# Fitting a helical minibinder to a YlxR family protein

This site on a YlxR family protein from Chloroflexota mixes hydrophobic side chains from helices and strands with polar and charged groups, many of them in loops. A partner has to cover the greasy surface without stranding those polar groups away from water. The candidate here was a helical minibinder of 73 residues.

Target sequence: MPHRMHVALRTCVVCGKKADKRTLMRVVLTEDGLSVDPSGKMNGRGAYVCPNVSCQETSDMNEVFRKLSRALRIELTDADRQQIRQLASS

Starting binder: HSEQKLKELAEKLKKYAREILRLARGAAKIIAIFLIMALKQAIEMGDVELAEEYLKNLKEMLEAVKKKKKKQQ

This is the structural model for those sequences.
């Protein structure tokens, strides 16, 4: 086995582009709501989202929430969405 | 030495987060929120290289948001 393996690719659930998973943000649903998992070690179903401009150009806000809900196999509640908006106000 | 670097990253995070959250709309705002959360956690982990990468992405997103705002005048 070569010492260096191929780059692990993941698909951004919002824009559909593939990138190195290290450059993507892993979003995980916890008991306390949505969180981000830069270590990749948090338990739970995760979804990867790219942190760049091209991702924001392909979707509106409601579409982003729909794609996250599908990827995490949950229904994001109004409370979850409100929590995210509260982070924006801080 | 790396503690000082983490403090600098945290200050830049506060500056860029305030600006991008005020200016961004729609999907860009949601992506920026996740990026801000990721950057905060990288700083708390003490992972300077990861924090610098997320900060670079945040700065690039802010520049793009400013560019779109000019175009809409």
């Amino acid at each position: 086995m070569p010492h260096r393996m191929h780059v692990a690719l993941r698909t951004c659930v919002v824009c559909g582009k593939k990138a190195d998973k290290r450059t993507l943000m892993r979003v995980v649903l916890t008991e306390d709501g949505l969180s981000v998992d830069p270590s990749g070690k948090m338990n739970g179903r995760g979804a990867y989202v790219c942190p760049n401009v091209s991702c924001q150009e392909t979707s509106d806000m409601n579409e982003v929430f729909r794609k996250l809900s599908r990827a995490l196999r949950i229904e994001l509640t109004d409370a979850d969405r409100q929590q995210i908006r509260q982070l924006a106000s801080s | 030495h790396s503690e000082q670097k983490l403090k600098e990253l945290a200050e830049k995070l506060k500056k860029y987060a305030r600006e991008i959250l005020r200016l961004a709309r729609g999907a860009a705002k949601i992506i920026a929120i996740f990026l801000i959360m990721a950057l905060k956690q990288a700083i708390e982990m003490g992972d300077v290289e990861l924090a610098e990468e997320y900060l670079k992405n945040l700065k690039e997103m802010l520049e793009a948001v400013k560019k779109k705002k000019k175009k809409q005048q």

All structures and effects on binding described here were computed, and none has been checked by experiment. Each step mutated the current lead, meaning the best design up to that point.

## The second helix and its neighbors

The first step changed binder isoleucine 33 to valine and glutamate 53 to lysine. Ile33 had rested on target Ile84 and Ala88, while Glu53 grazed target Thr23. The pair was predicted to stabilize the complex greatly and became the current lead. Val33 kept both partners and added target Leu87, whereas Lys53 made no lasting contact. A better fit or the charge reversal could have been responsible.

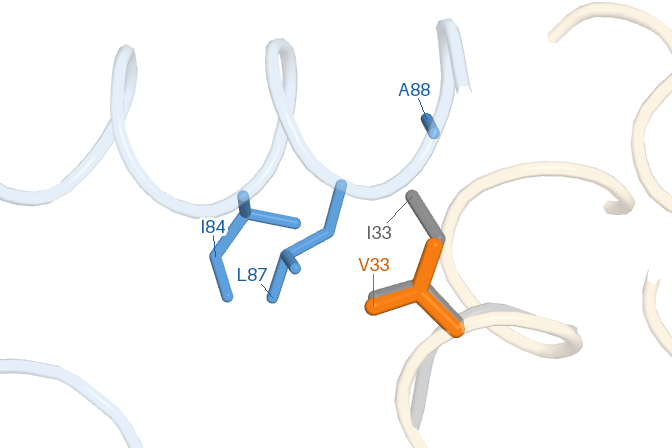
Binder isoleucine 33 to valine beside target Ile84, Leu87 and Ala88, with the old side chain gray, the new one orange and the target's residues blue. Dashes in these pictures mark polar contacts in a single prediction; only those that persist from model to model count as bonds in the text.

Next came leucine 21 to tyrosine, alanine 27 to serine and alanine 28 to arginine. On the target, Leu21 had touched Ala88, Ala27 had skimmed the Ser59 region, and Ala28 had met Gln56. This variant was predicted to bind much more weakly. Ser27 hydrogen-bonded to the target backbone and Arg28 formed a salt bridge with target Glu57, but Tyr21 only brushed target Arg85. Perhaps the polar gains did not repay desolvation and lost packing.

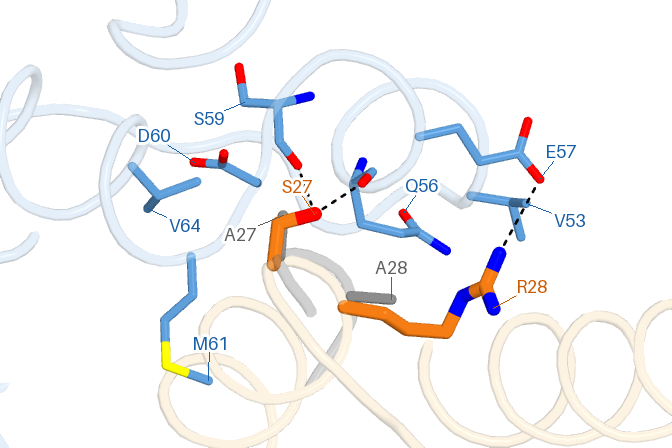
Binder alanine 27 to serine and alanine 28 to arginine, near target Gln56, Glu57, Ser59 and Asp60.

Lysine 29 to serine was paired with alanine 64 to leucine. Lys29 had lain against target Met61 and Ala88, and Ala64 against target Val53. The result was computed to be strongly unfavorable. Leu64 found no new partner and Ser29 scarcely reached target Met61, suggesting that lysine's long aliphatic stem had supplied useful packing.

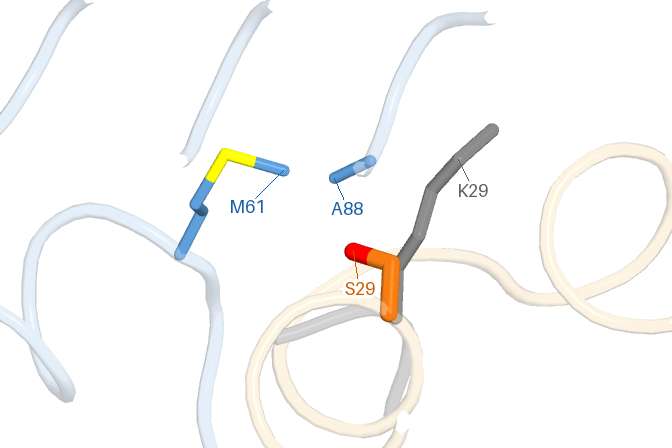
Binder lysine 29 to serine, with target Met61 and Ala88.

The following step combined alanine 27 to tyrosine, alanine 28 to arginine and lysine 29 to methionine, in a stretch facing target Gln56, Ser59, Met61 and Ala88. A large destabilization was predicted. The binder could no longer be placed reliably, possibly because this end of the helix lacked room for the added bulk.

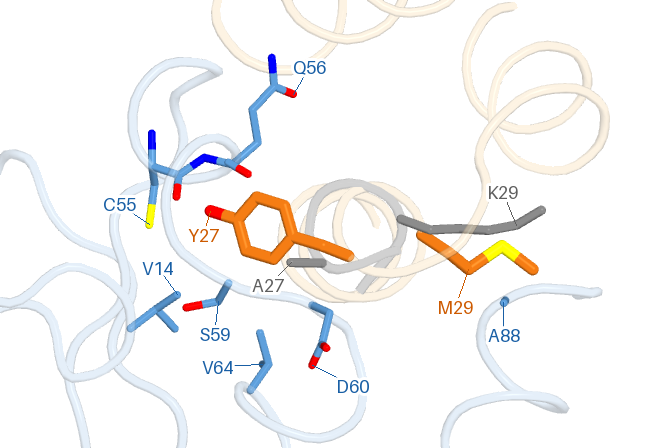
Binder alanine 27 to tyrosine and lysine 29 to methionine, near target Gln56, Ser59, Val64 and Ala88.

Methionine 37 to tryptophan came with tyrosine 54 to phenylalanine. Met37 had contacted target Val36, and Tyr54 had lightly touched target Leu24, Met25 and Pro38. Predicted binding was far weaker, with no dependable binding mode. An oversized indole against the strand was a plausible cause, though the missing hydroxyl could also have mattered.

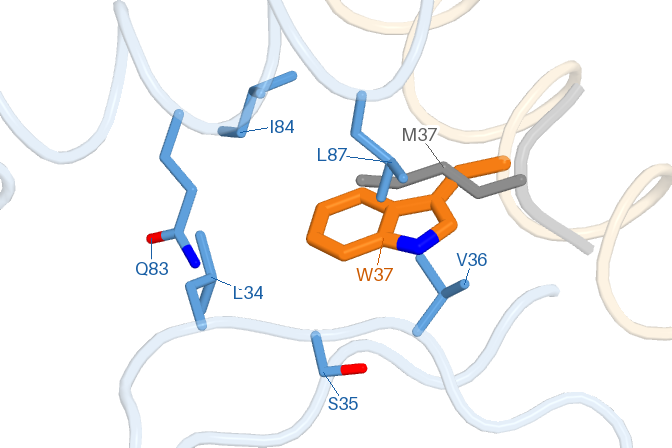
Binder methionine 37 to tryptophan, near target Leu34, Val36, Ile84 and Leu87.

## Around target Pro51 and Val53

Binder methionine 61 to tyrosine, tried alone, replaced a side chain that leaned on target Asn52. It was computed to be highly unfavorable. The ring spread over target Pro51, Asn52 and Val53 and hydrogen-bonded to target Gln56, while binder Val33 lost target Ala88. These contacts did not readily explain so large a penalty.

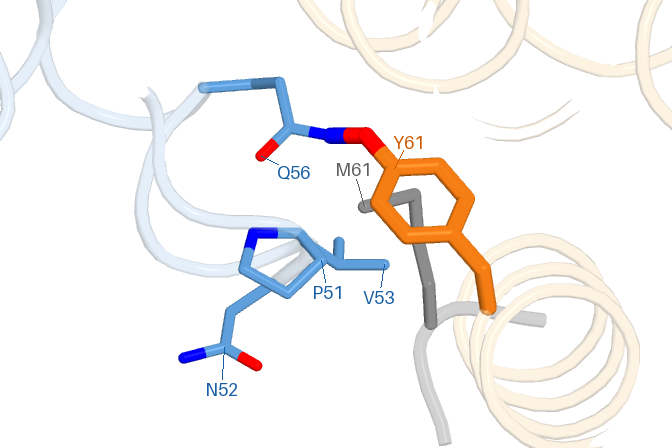
Binder methionine 61 to tyrosine, with target Pro51, Asn52, Val53 and Gln56.

Leucine 21 to phenylalanine and alanine 64 to tyrosine put rings where the binder had touched target Ala88 and Val53, respectively. They were predicted to destabilize the complex severely. Phe21 added target Arg85, and Tyr64 reached target Gln56 and hydrogen-bonded to Glu57. However, binder Gln41 lost its hydrogen bond to target Ser35, so the rings may have shifted the binder's seating.

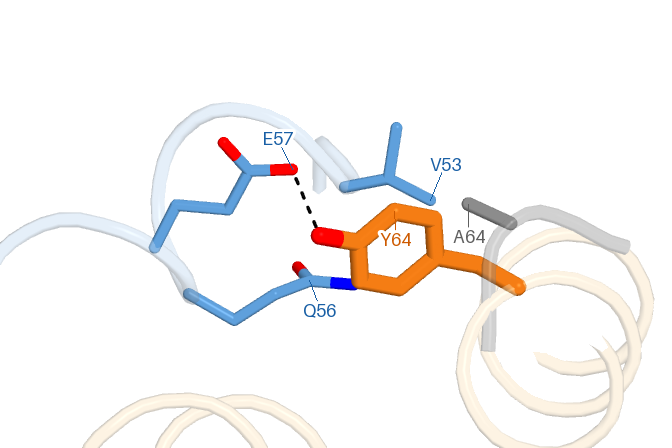
Binder alanine 64 to tyrosine, with target Val53, Gln56 and Glu57.

## The hydrophobic center and its rim

Another step made alanine 27 to methionine, isoleucine 31 to leucine and methionine 37 to glutamate. Ala27 had sat close to target Ser59, Ile31 on target Val49 and Cys55, and Met37 on target Val36. The combination was computed to be very unfavorable, and no trustworthy arrangement emerged. Crowding, altered branching or a carboxylate against valine could each have contributed.

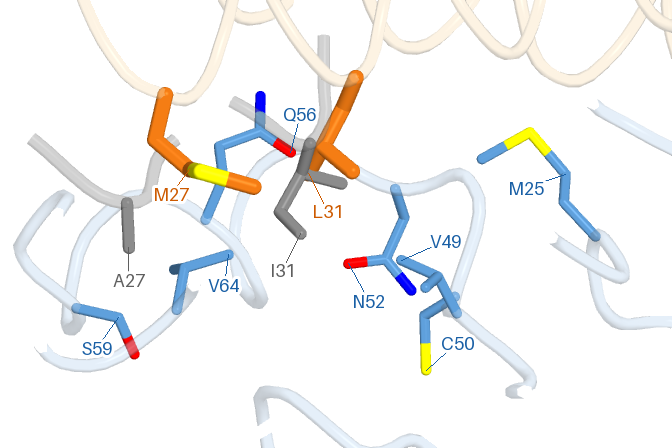
Binder isoleucine 31 to leucine and alanine 27 to methionine, near target Met25, Val49, Gln56 and Ser59.

Leucine 50 to valine and tyrosine 54 to glycine trimmed residues that only glanced off target Pro38 and, for Tyr54, target Leu24 and Met25. The design was predicted to bind far more weakly, and its orientation was uncertain. Such light contacts hardly accounted for this; a glycine in place of the ring may have undermined the binder's own fold.

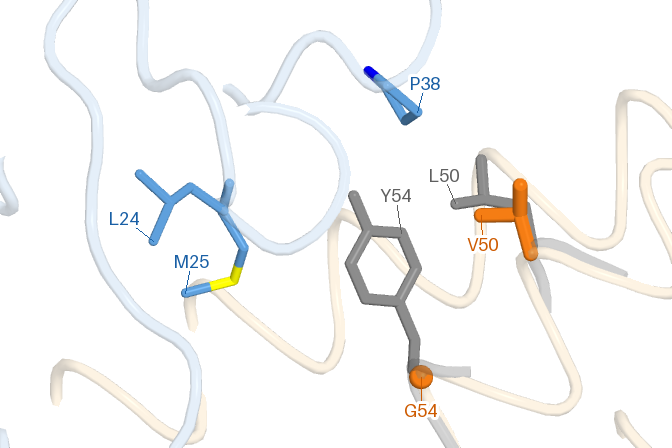
Binder tyrosine 54 to glycine and leucine 50 to valine, overlaid on the earlier pose beside target Leu24, Met25 and Pro38.

Alanine 27 to glycine was then combined with phenylalanine 34 to lysine and lysine 68 to arginine. Phe34 had nestled among target Met25, Val27, Leu34, Val36 and Leu68; Ala27 had bordered target Ser59, and Lys68 had no regular partner. The computed effect was strongly unfavorable, leaving no well-defined complex. A charge driven into that hydrophobic pocket was the likeliest cause.

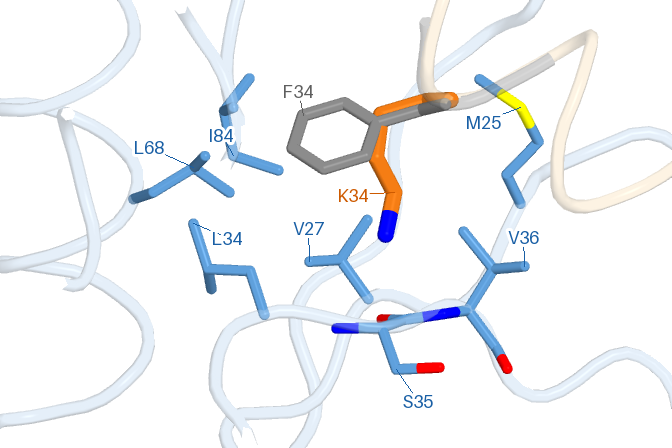
Binder phenylalanine 34 to lysine, overlaid on the earlier pose among target Met25, Val27, Leu34, Val36 and Leu68.

Lysine 29 to arginine and leucine 50 to phenylalanine altered, respectively, the packing against target Met61 and Ala88 and a faint contact with target Pro38. Much weaker binding was predicted. With the binder's placement unresolved, no contacts could explain why, though either larger group might have fitted poorly.

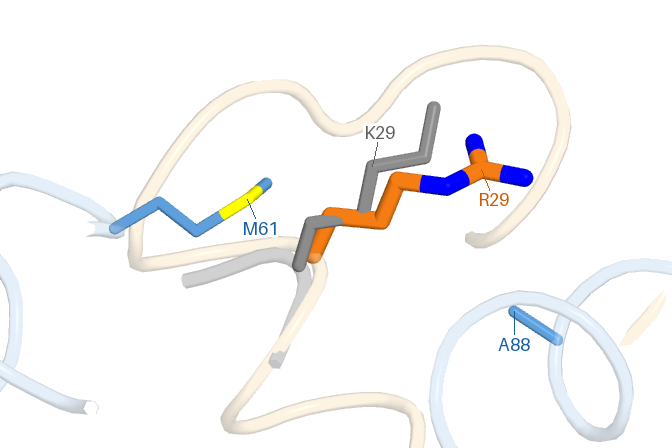
Binder lysine 29 to arginine, with target Met61 and Ala88.

The next mutations were alanine 28 to valine, phenylalanine 34 to isoleucine and glutamate 60 to aspartate. Ala28 had touched target Gln56, Phe34 had filled its pocket, and Glu60 had no persistent contact. These were predicted to destabilize the complex greatly, and no convincing pose was found. Hydrophobicity alone may not have sufficed at position 34, since isoleucine lacks the ring's reach, but Val28 could also have interfered.

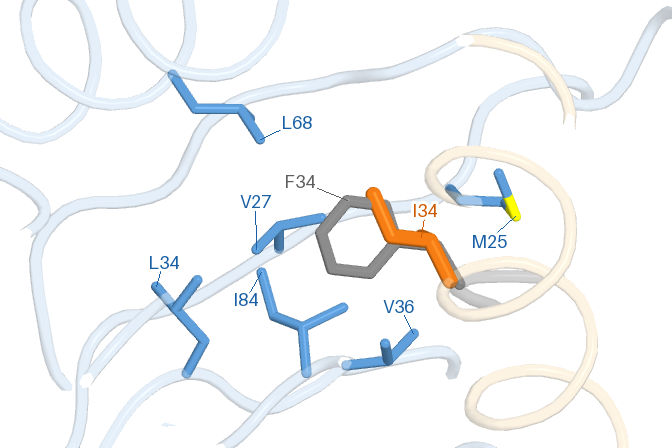
Binder phenylalanine 34 to isoleucine, among target Met25, Val27, Leu34, Val36, Leu68 and Ile84.

## The target's loops

Asparagine 57 to tryptophan changed a single residue of the binder's third helix, one that had rested on target Pro51. It was predicted to bind more tightly and was carried into the current lead. The indole kept Pro51 and extended across target Arg22, Thr23 and Leu24, probably helping by covering loop surface beyond asparagine's reach.

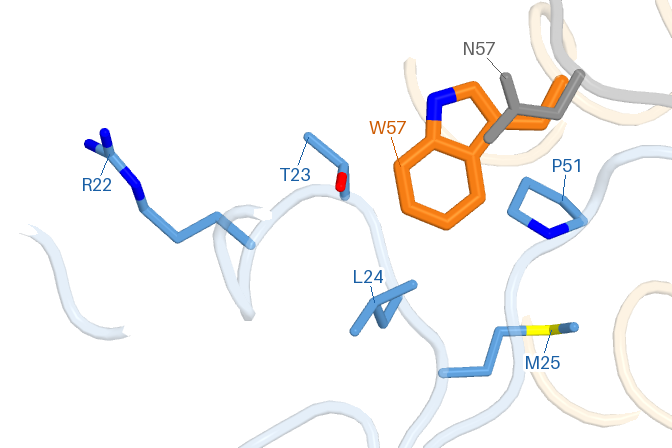
Binder asparagine 57 to tryptophan, with target Arg22, Thr23, Leu24, Met25 and Pro51.

From there came alanine 28 to tryptophan, isoleucine 31 to serine and tryptophan 57 to leucine. Ala28 now touched target Val53, Ile31 met target Val49 and Pro51, and Trp57 spanned the loops. The set was computed to be markedly unfavorable and gave no reliable geometry. It plausibly removed useful nonpolar surface while adding bulk in a tight spot.

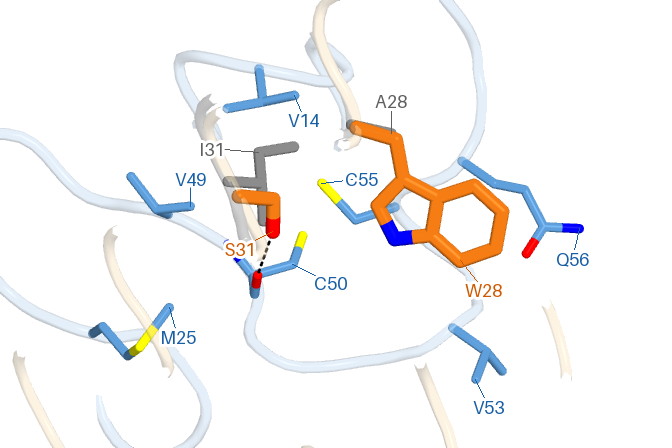
Binder isoleucine 31 to serine and alanine 28 to tryptophan, near target Met25, Val49, Val53 and Gln56.

Alanine 27 to glycine, alanine 38 to glycine and alanine 64 to glycine shortened residues lying against target Ser59, Val36 and Val53, respectively. Together they were predicted to stabilize the complex, and all joined the current lead. Gly27 retained a backbone hydrogen bond to target Ser59, while Gly38 and Gly64 made only slight contact. Binder Leu50 and Tyr54 settled onto target Pro38 and Met25. Losing the methyl groups may have allowed closer seating despite glycine's usual cost to a helix, though no single mutation could be credited.

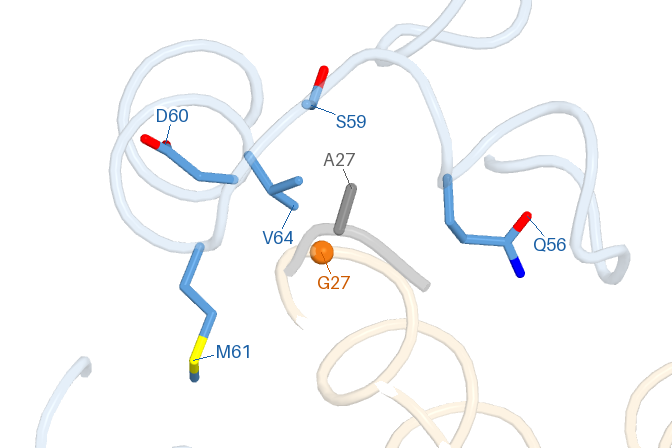
Binder alanine 27 to glycine, with target Gln56, Ser59, Asp60, Met61 and Val64.

## The target's helices and the Pro38 edge

Isoleucine 30 to valine accompanied glutamate 60 to aspartate. Ile30 had sat among target Met61, Val64, Phe65 and Ile84, while Glu60 had no stable partner. Predicted binding was essentially unchanged, so the current lead stood. Val30 kept the same neighbors and binder Asp60 remained unengaged, which probably explained the tolerance.

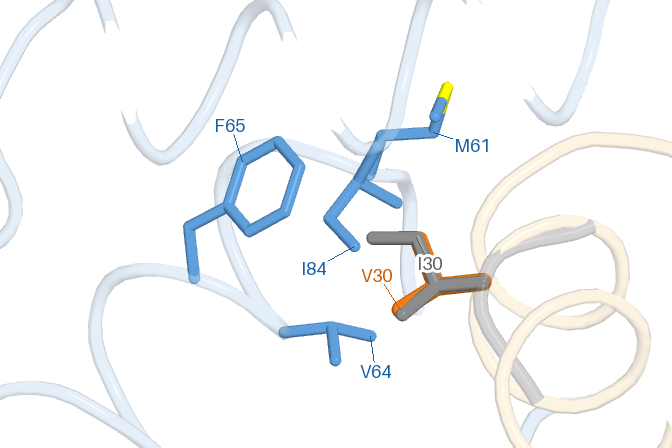
Binder isoleucine 30 to valine, among target Met61, Val64, Phe65 and Ile84.

Binder methionine 61 to tyrosine recurred, with the methionine now against target Gln56. This time it was computed to be about neutral and was not kept. Tyr61 again covered target Pro51 through Val53 and hydrogen-bonded to Gln56, while binder Ile31 lost target Pro51. The intervening mutations, perhaps nearby Gly64, may have made room for the ring.

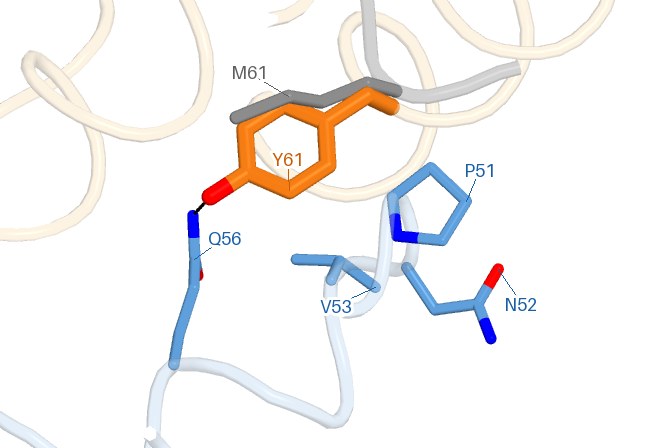
Binder methionine 61 to tyrosine, beside target Pro51, Asn52, Val53 and Gln56.

Alanine 42 to serine added a hydroxyl to a residue just within reach of target Pro38. The predicted stability of the complex hardly moved, and the current lead was retained. Ser42 made the same marginal contact, apparently too peripheral to matter.

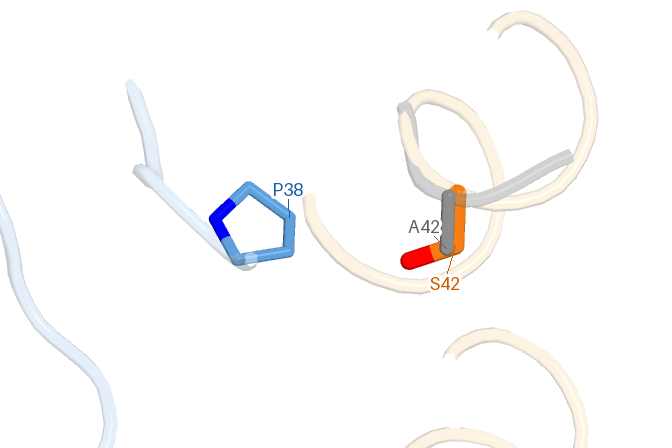
Binder alanine 42 to serine, beside target Pro38.

## The interface as a whole

The best design carried Gly27, Val33, Gly38, Lys53, Trp57 and Gly64. It had a confidently modeled interface and was predicted to bind far more tightly than the starting binder.

Final binder: HSEQKLKELAEKLKKYAREILRLARGGAKIIAVFLIMGLKQAIEMGDVELAEKYLKWLKEMLEGVKKKKKKQQ

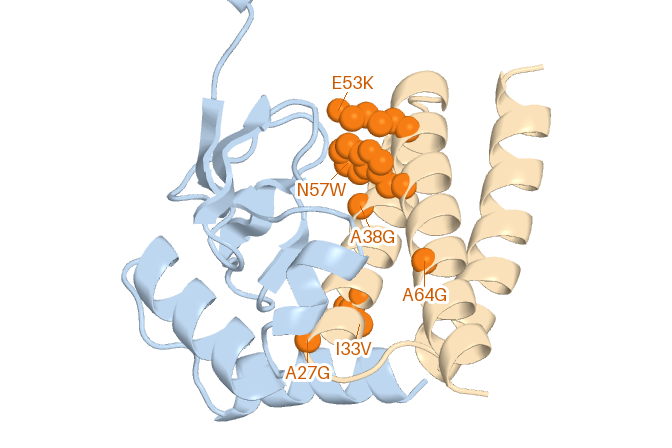
The final complex, with the target pale blue, the binder pale orange and side chains that differ from the start as orange spheres.

The predictions favored a hydrophobic second helix, with Phe34 in the pocket around target Val27 and Leu68, isoleucine or valine at 30, Ile31 near target Pro51, Val33 against target Ile84 and Leu87, and flexible Met37 on target Val36. Binder Gln41 supplied hydrogen bonds to target Ser35 and Val36, and Lys29 one to the backbone of target Ala88. On the third helix, the predictions favored broad aromatic cover, with Trp57 across the loops and Tyr54 over target Met25 and Pro38. In the final model, binder Lys53 also hydrogen-bonded to the backbone of target Arg22, and Lys68 paired with target Glu57.

Small residues at binder positions 27, 28, 38 and 64 went with the best predicted binding. The models argued against bulk at 27, 28 or 64, charge at 34 or 37, and stripping the side chains at 29, 31 or 54, although those lessons came from combined mutations. Extra hydrogen bonds or salt bridges at the rim were not enough to ensure a predicted gain.